The target is a carboxypeptidase regulatory-like domain-containing protein from Calycomorphotria hydatis.

Target sequence: MRYRLVCILLFMLAASGCGKGGPAQYAIHGQITYKGEPVPSGLIRFQPDKEAGNDWKSRATPILNGKYTLSSSNGVIGGPYEVIVFGHDGVPIEGSEGTNTMGTPLFDAYQQKVELPQSSTTLDIEVPAE

Starting minibinder: DEDEDEEYEVDILIMKLFDAVDNGKLSIEKAKKVKEKVKKNDVEFSDEFVEELLSIAKKKYPDDEYKSAKKLIKKFFSQ

Backbone model:
Amino acid sequence: MRYRLVCILLFMLAASGCGKGGPAQYAIHGQITYKGEPVPSGLIRFQPDKEAGNDWKSRATPILNGKYTLSSSNGVIGGPYEVIVFGHDGVPIEGSEGTNTMGTPLFDAYQQKVELPQSSTTLDIEVPAE
Amino acid sequence: DEDEDEEYEVDILIMKLFDAVDNGKLSIEKAKKVKEKVKKNDVEFSDEFVEELLSIAKKKYPDDEYKSAKKLIKKFFSQ
Repeated sequence: MRYRLVCILLFMLAASGCGKGGPAQYAIHGQITYKGEPVPSGLIRFQPDKEAGNDWKSRATPILNGKYTLSSSNGVIGGPYEVIVFGHDGVPIEGSEGTNTMGTPLFDAYQQKVELPQSSTTLDIEVPAE
Repeated sequence: DEDEDEEYEVDILIMKLFDAVDNGKLSIEKAKKVKEKVKKNDVEFSDEFVEELLSIAKKKYPDDEYKSAKKLIKKFFSQ
């Protein structure tokens, strides 16, 4: 009983400690601008370029007052990505089902290919005007 | 191109999730649908994304409904 209990506890602790499985993950943050102004609200998605050898997960995080953050706990890896940006004007839209605070789209989905370093980094994006 | 439209379908659904929470209309059926779509597309949410959904829900749901919405958001979208 004593040894089985210790083995179960060690196994449970080792399983908890195995949260570092997989490749090293890095934080990334930055500012998203359109026509020189911070994008008030939106979504940024980091899509791995799997055909170029990046076999990681796609990560989505909100754009809030022109800024976005991915912490290293749910971050990116080094290598090729396609970043996909959706921006909205942040002007609340009133409707029969309530208020949408994200507002109206500012631009069509913007895609940008990037090569991310094996380190925490800042990536600022100016979405081109039409 | 239909492939590019399919690639953005997940993003549209994610933004509709924000809209549903912002209107106090998130259901277990909607949450399941979003979870299935993001999993199919190998998309995961940041901690910051989940925190924002919870912040919106706290502002938009009555106190008694917020607890259920919070459990739903955490169940389906926390990593």

All structures and binding outcomes here come from computation, not from measurement.

The D11E/F18L mutant scores below the starting design, which remains the baseline. In the binder's first helix, D11 lies against the target's L43 and F86 and forms a salt bridge with its R45. Glutamate, longer by one carbon, instead hydrogen bonds to the target's H88. The binder shifts, its E7 takes over R45, and its Y8 loses the target's I84 and Q111. L18 touches the target's M102 just as F18 did, so position 11 is the likelier cause, though the two replacements are not separated.

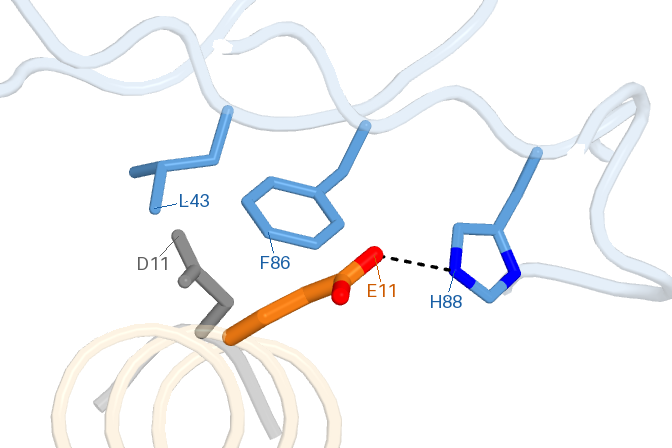
D11E near the target's L43, F86 and H88, with the old binder laid onto the new pose, the old side chain in gray, the new one in orange and target residues in blue. The close-ups each come from a single predicted structure, whose polar contacts are dashed; the text follows the consensus of the predictions, so the two can differ.

E48Y is predicted to be harmless but no improvement, and is not kept. In the binder's third helix, E48 rests on the target's T69, and tyrosine extends that contact to S71. The site seems to have room for a ring without rewarding it.

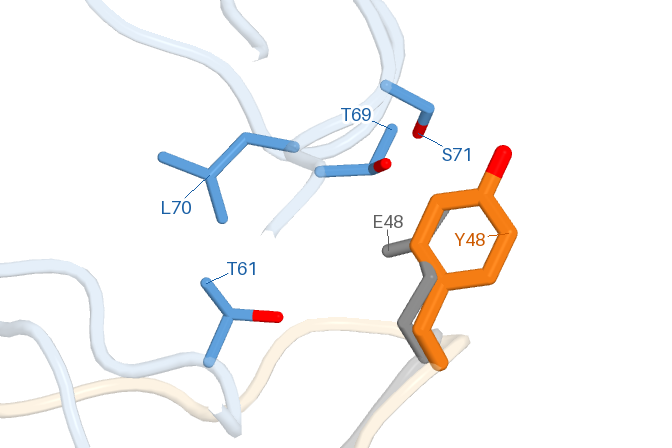
E48Y beside the target's T61, T69, L70 and S71.

With D11A/F45L, the modelled interaction is about as strong as before, and the baseline stands. Alanine keeps the contact with the target's F86 but gives up L43 and the R45 salt bridge. Position 45, on the binder's strand, only grazes the target with either side chain. The binder's Y8 loses some of its contacts, while its M15 gains the target's G42 and H88. At least in this pairing, the salt bridge appears dispensable.

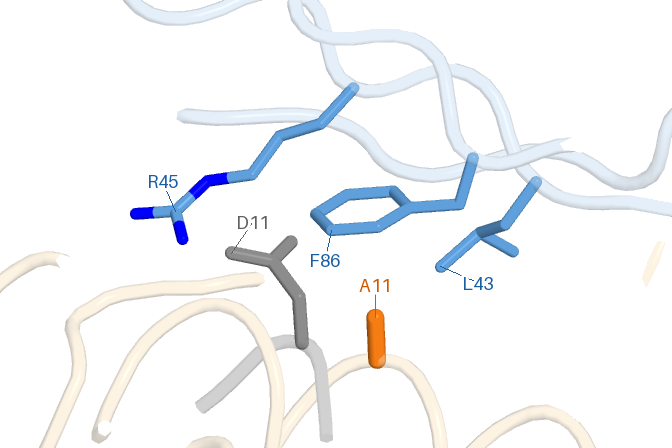
D11A with the target's L43, R45 and F86.

E2N scores level with the baseline and is left out. Neither side chain makes steady contact with the target from this spot at the start of the binder's first helix.

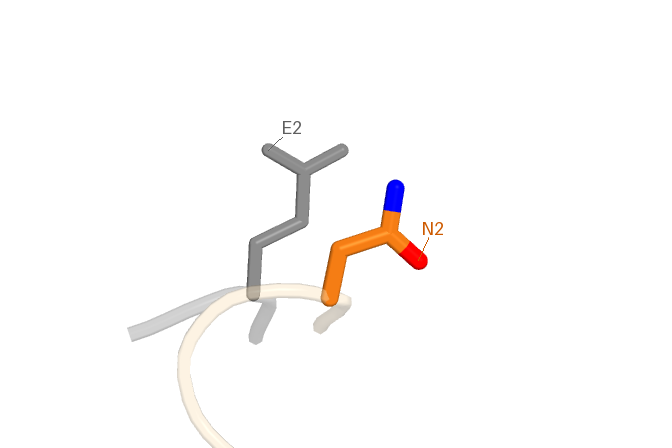
E2N, with no target residue close enough to draw.

D19N is expected to help, and it becomes the new baseline. Both side chains sit against the target's loop residue N100, and elsewhere the binder's D42 gains a salt bridge to the target's K57. Asparagine has nearly the shape of aspartate without the charge, which may suit a loop that also carries the target's acidic E97. The local contacts do not settle the reason.

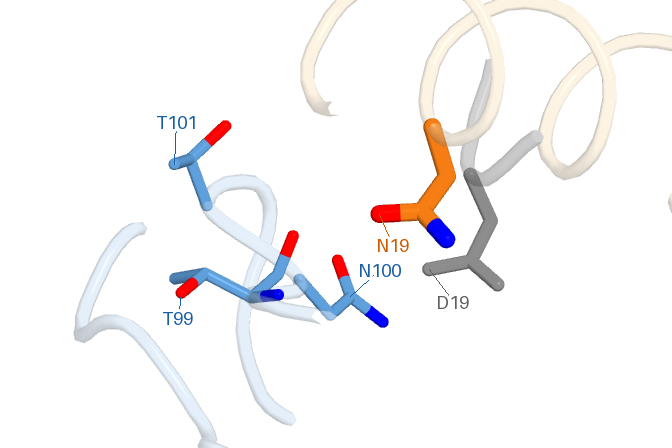
D19N next to the target's T99, N100 and T101.

D11E/D47S underperforms in silico by a wide margin and is dropped. Glutamate again trades the target's R45 for a hydrogen bond to H88, and again the binder shifts, this time pulling its I14 and M15 off the target's L43. In the binder's third helix, D47 had a hydrogen bond to the target's S73, whereas serine makes no steady contact. Either replacement could contribute to the drop.

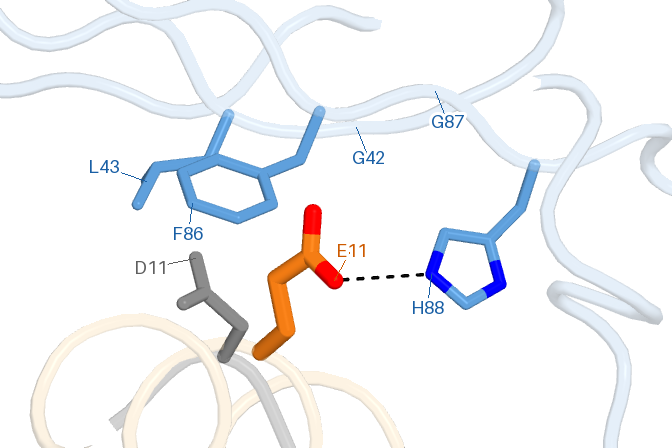
D11E near the target's G42, L43, F86, G87 and H88, with the old binder laid onto the new pose.

D11L alone weakens the modelled interaction, so it is not adopted. Leucine looks like a natural partner for the target's L43 and F86, and it does touch both, along with G42. But R45 passes to the binder's E7, the pose moves, and the binder's Y8 and I14 lose contacts. Since alanine was tolerated without the salt bridge, the trouble is probably extra bulk displacing the helix.

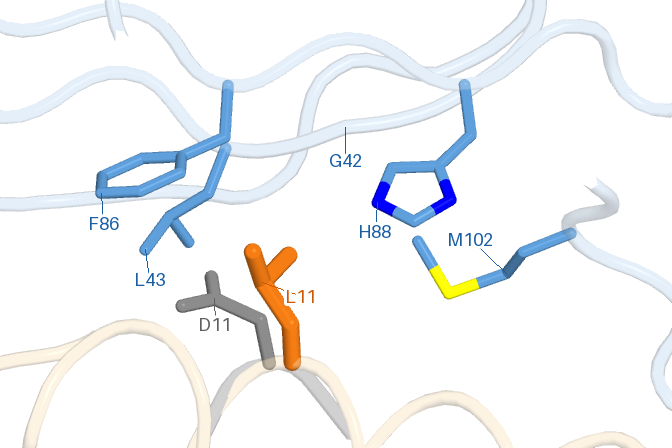
D11L among the target's G42, L43, F86, H88 and M102, with the old binder laid onto the new pose.

N23H/E44M is predicted to be harmful, and the baseline holds. The binder's N23 touches the target's G98 and hydrogen bonds to the backbone of T99, while histidine only leans on T99. On the binder's strand, M44 preserves the backbone pairing with the target's S58 and A60, but cannot form the salt bridges that E44 made with K57 and R59. The binder's D42 also loses its bridge to the target's K50. With polar contacts lost at both sites, neither replacement can be singled out.

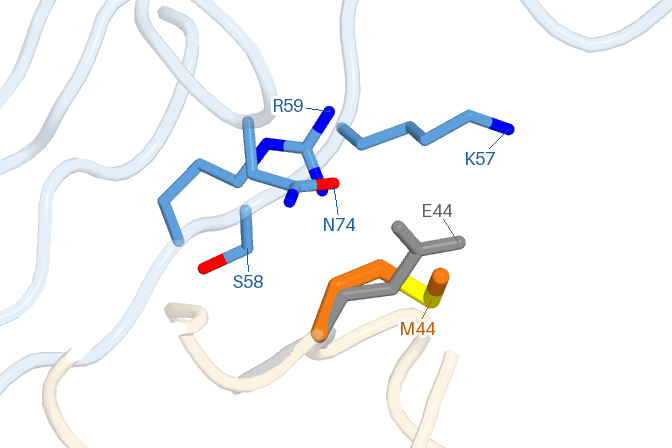
E44M alongside the target's K57, S58, R59 and N74.

M15P scores far below the baseline and is discarded. From the binder's first helix, M15 reaches into a hydrophobic patch formed by the target's L43, F86 and M102. Proline only brushes H88 and M102, and the binder's Y8 and D11 lose contacts too. Proline also lacks the backbone NH that a helix uses for hydrogen bonding, so the cost likely combines lost packing with a strained helix.

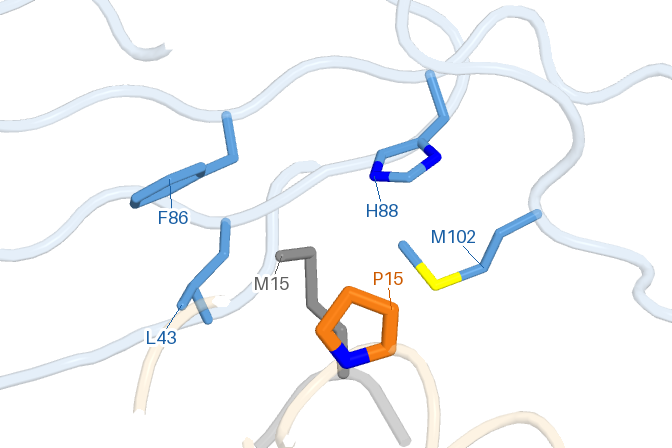
M15P facing the target's L43, F86, H88 and M102.

D3Y/S27T outperforms the baseline in silico, and both replacements are carried forward. D3, near the binder's N-terminus, had no steady partner. Tyrosine there lies against the target's F86, P105 and A109 and hydrogen bonds to H88, using both its ring and its hydroxyl. The binder's M15 and E48 also gain contacts. Position 27, in a binder loop, stays clear of the target, which makes Y3 the more plausible source of the gain, although it is not tested alone.

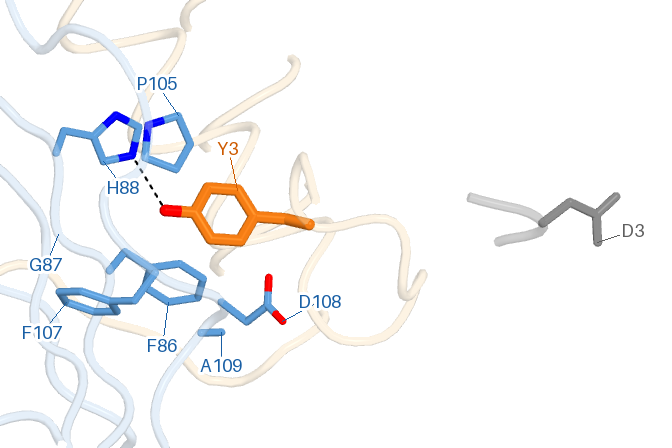
D3Y by the target's F86, H88, P105 and A109, with the old binder laid onto the new pose.

E44Q leaves the predicted binding about where it was and is not retained. Glutamine gives up the salt bridges to the target's K57 and R59, but still lies along K57, hydrogen bonds to R59 and keeps the backbone pairing. A neutral polar side chain seems sufficient, so the lost charge alone probably does not explain N23H/E44M.

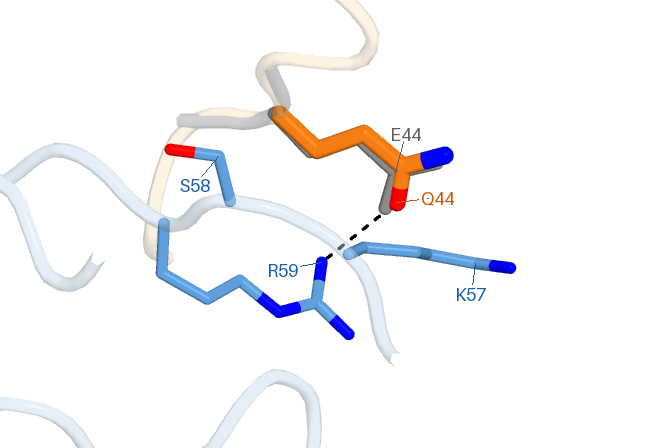
E44Q with the target's K57, S58 and R59.

D11V is expected to hurt badly, and the baseline is unchanged. Valine touches the target's L43, F86 and H88 but leaves R45 to the binder's E7. As with leucine, the pose shifts, the binder's Y8 loses the target's A109 and Q111, and its I14 comes off L43. Valine branches right beside the backbone, which may make it both awkward in this space and unfavorable for the helix.

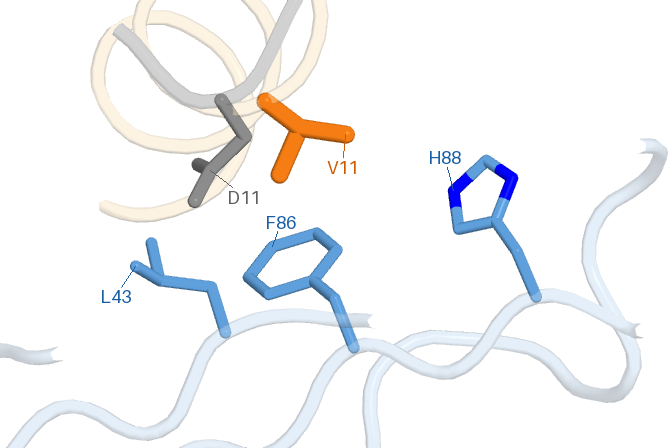
D11V against the target's L43, F86 and H88, with the old binder laid onto the new pose.

The modelled interaction gets much weaker with Y8L, which is set aside. In the binder's first helix, Y8 spreads across the target's I84, F86 and A109 and hydrogen bonds to Q111. Leucine holds on to F86 only, and the binder's D11 and E48 also lose contacts. Being hydrophobic is evidently not enough here, and the site seems to favor tyrosine's broad ring and polar tip.

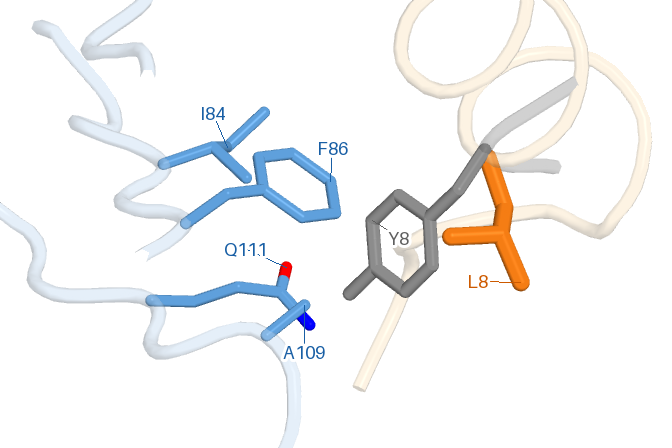
Y8L near the target's I84, F86, A109 and Q111.

E7D underperforms in silico, so the binder keeps E7. The glutamate only skims the target's Q111, and aspartate only skims R45. Farther off, the binder's D47 loses a hydrogen bond to the target's N74, and its F49 loses L43 and T61. The faint contacts at position 7 do not explain the result, though aspartate is generally less favorable in a helix.

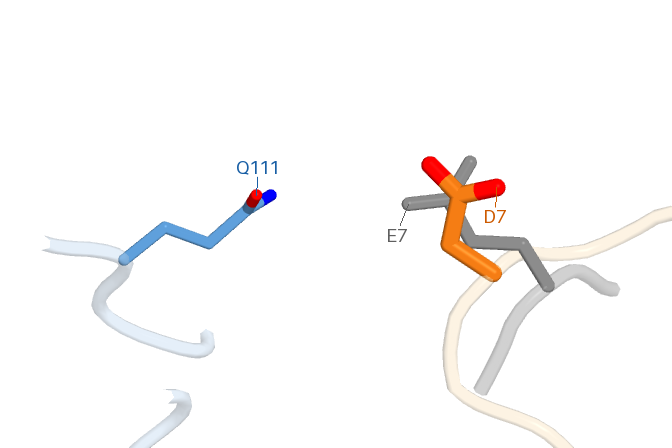
E7D and the target's Q111.

S46H is predicted to be very harmful and goes no further. In the loop after the binder's strand, S46 pairs backbone to backbone with the target's A60 and hydrogen bonds to T61. Histidine still bonds to the A60 backbone and reaches L70 and N74, but loses the T61 bond. The binder's V43 and E44 lose packing on the target's R45 and R59, respectively, and new hydrogen bonds from its N19 do not make up the difference. The ring probably crowds a spot where the two backbones need to lie close.

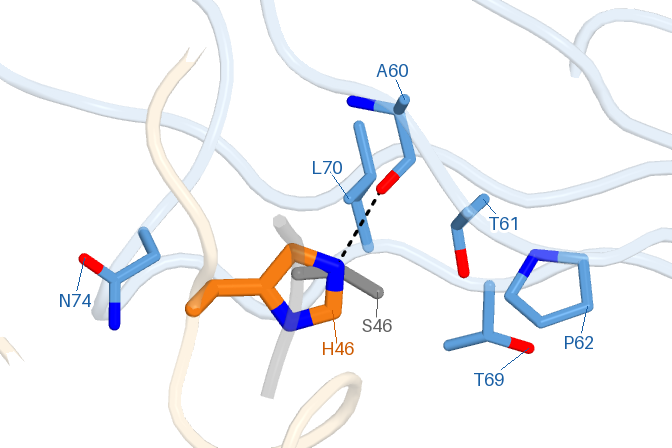
S46H surrounded by the target's A60, T61, P62, T69, L70 and N74.

F49M scores above the baseline and takes its place. From the binder's third helix, F49 lies against the target's L43, T61 and P62. Methionine keeps T61 and P62 and exchanges L43 for A60. Its flexible chain may follow this target strand more closely than a rigid ring can.

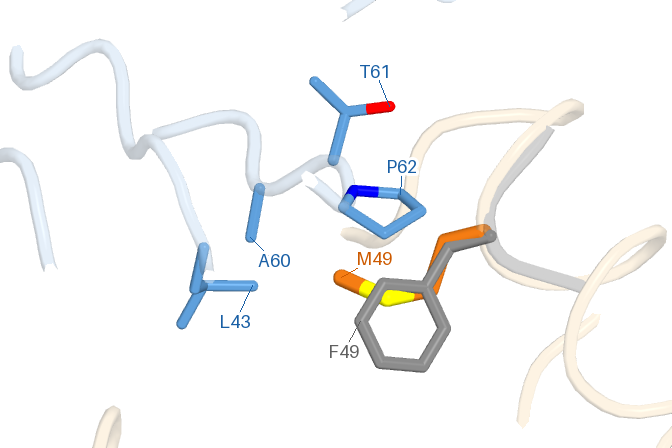
F49M with the target's L43, A60, T61 and P62.

E2N, tried on this newer baseline, again has no predicted effect to speak of and is not kept. Position 2 of the binder still has no steady partner on the target.

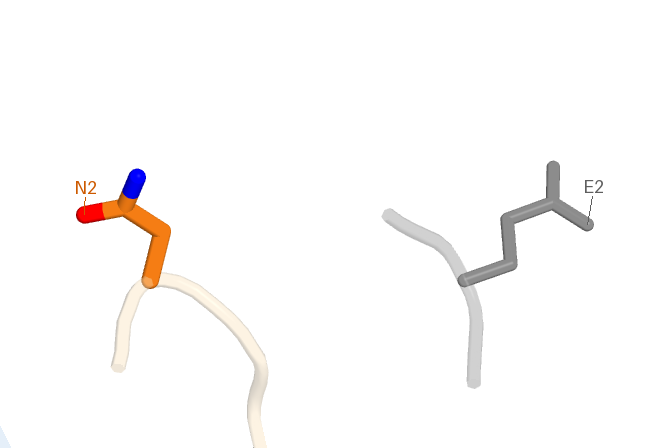
E2N with the old binder laid onto the new pose and no target residue near enough to draw.

The best design overall carries D3Y/D19N/S27T/F49M. It scores far above the starting design, and its interface is predicted with confidence.

Final minibinder: DEYEDEEYEVDILIMKLFNAVDNGKLTIEKAKKVKEKVKKNDVEFSDEMVEELLSIAKKKYPDDEYKSAKKLIKKFFSQ

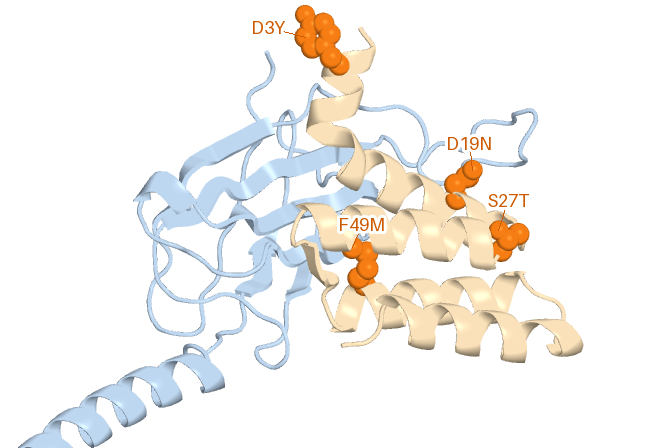
The final complex, with the target in pale blue, the binder in pale orange and the side chains that differ from the start as orange spheres.

The predictions favor a binder that lays a helix over the target's L43, I84 and F86 and pairs a short strand with its S58 and A60. On that helix, they favor tyrosine at position 8, reaching the target's Q111, and methionine at 15. Position 11 does well as aspartate facing the target's R45, with alanine tolerated in the one pairing tried. Neutral asparagine is preferred to aspartate at 19, beside the target's N100. Tyrosine at 3 may help, though it arrives together with T27 and is not among the final model's steady contacts.

Along the binder's strand and beyond, the predictions favor glutamate or glutamine at 44 facing the target's K57 and R59, a small serine at 46 bonding to T61, and methionine at 49 against A60, T61 and P62. The binder's N23 and D47 seem worth keeping for their hydrogen bonds, although neither is changed alone. The choices to avoid, by these predictions, are aspartate at 7, leucine at 8, longer or branched hydrophobic side chains at 11 and probably glutamate there too, proline at 15, and a bulky ring at 46.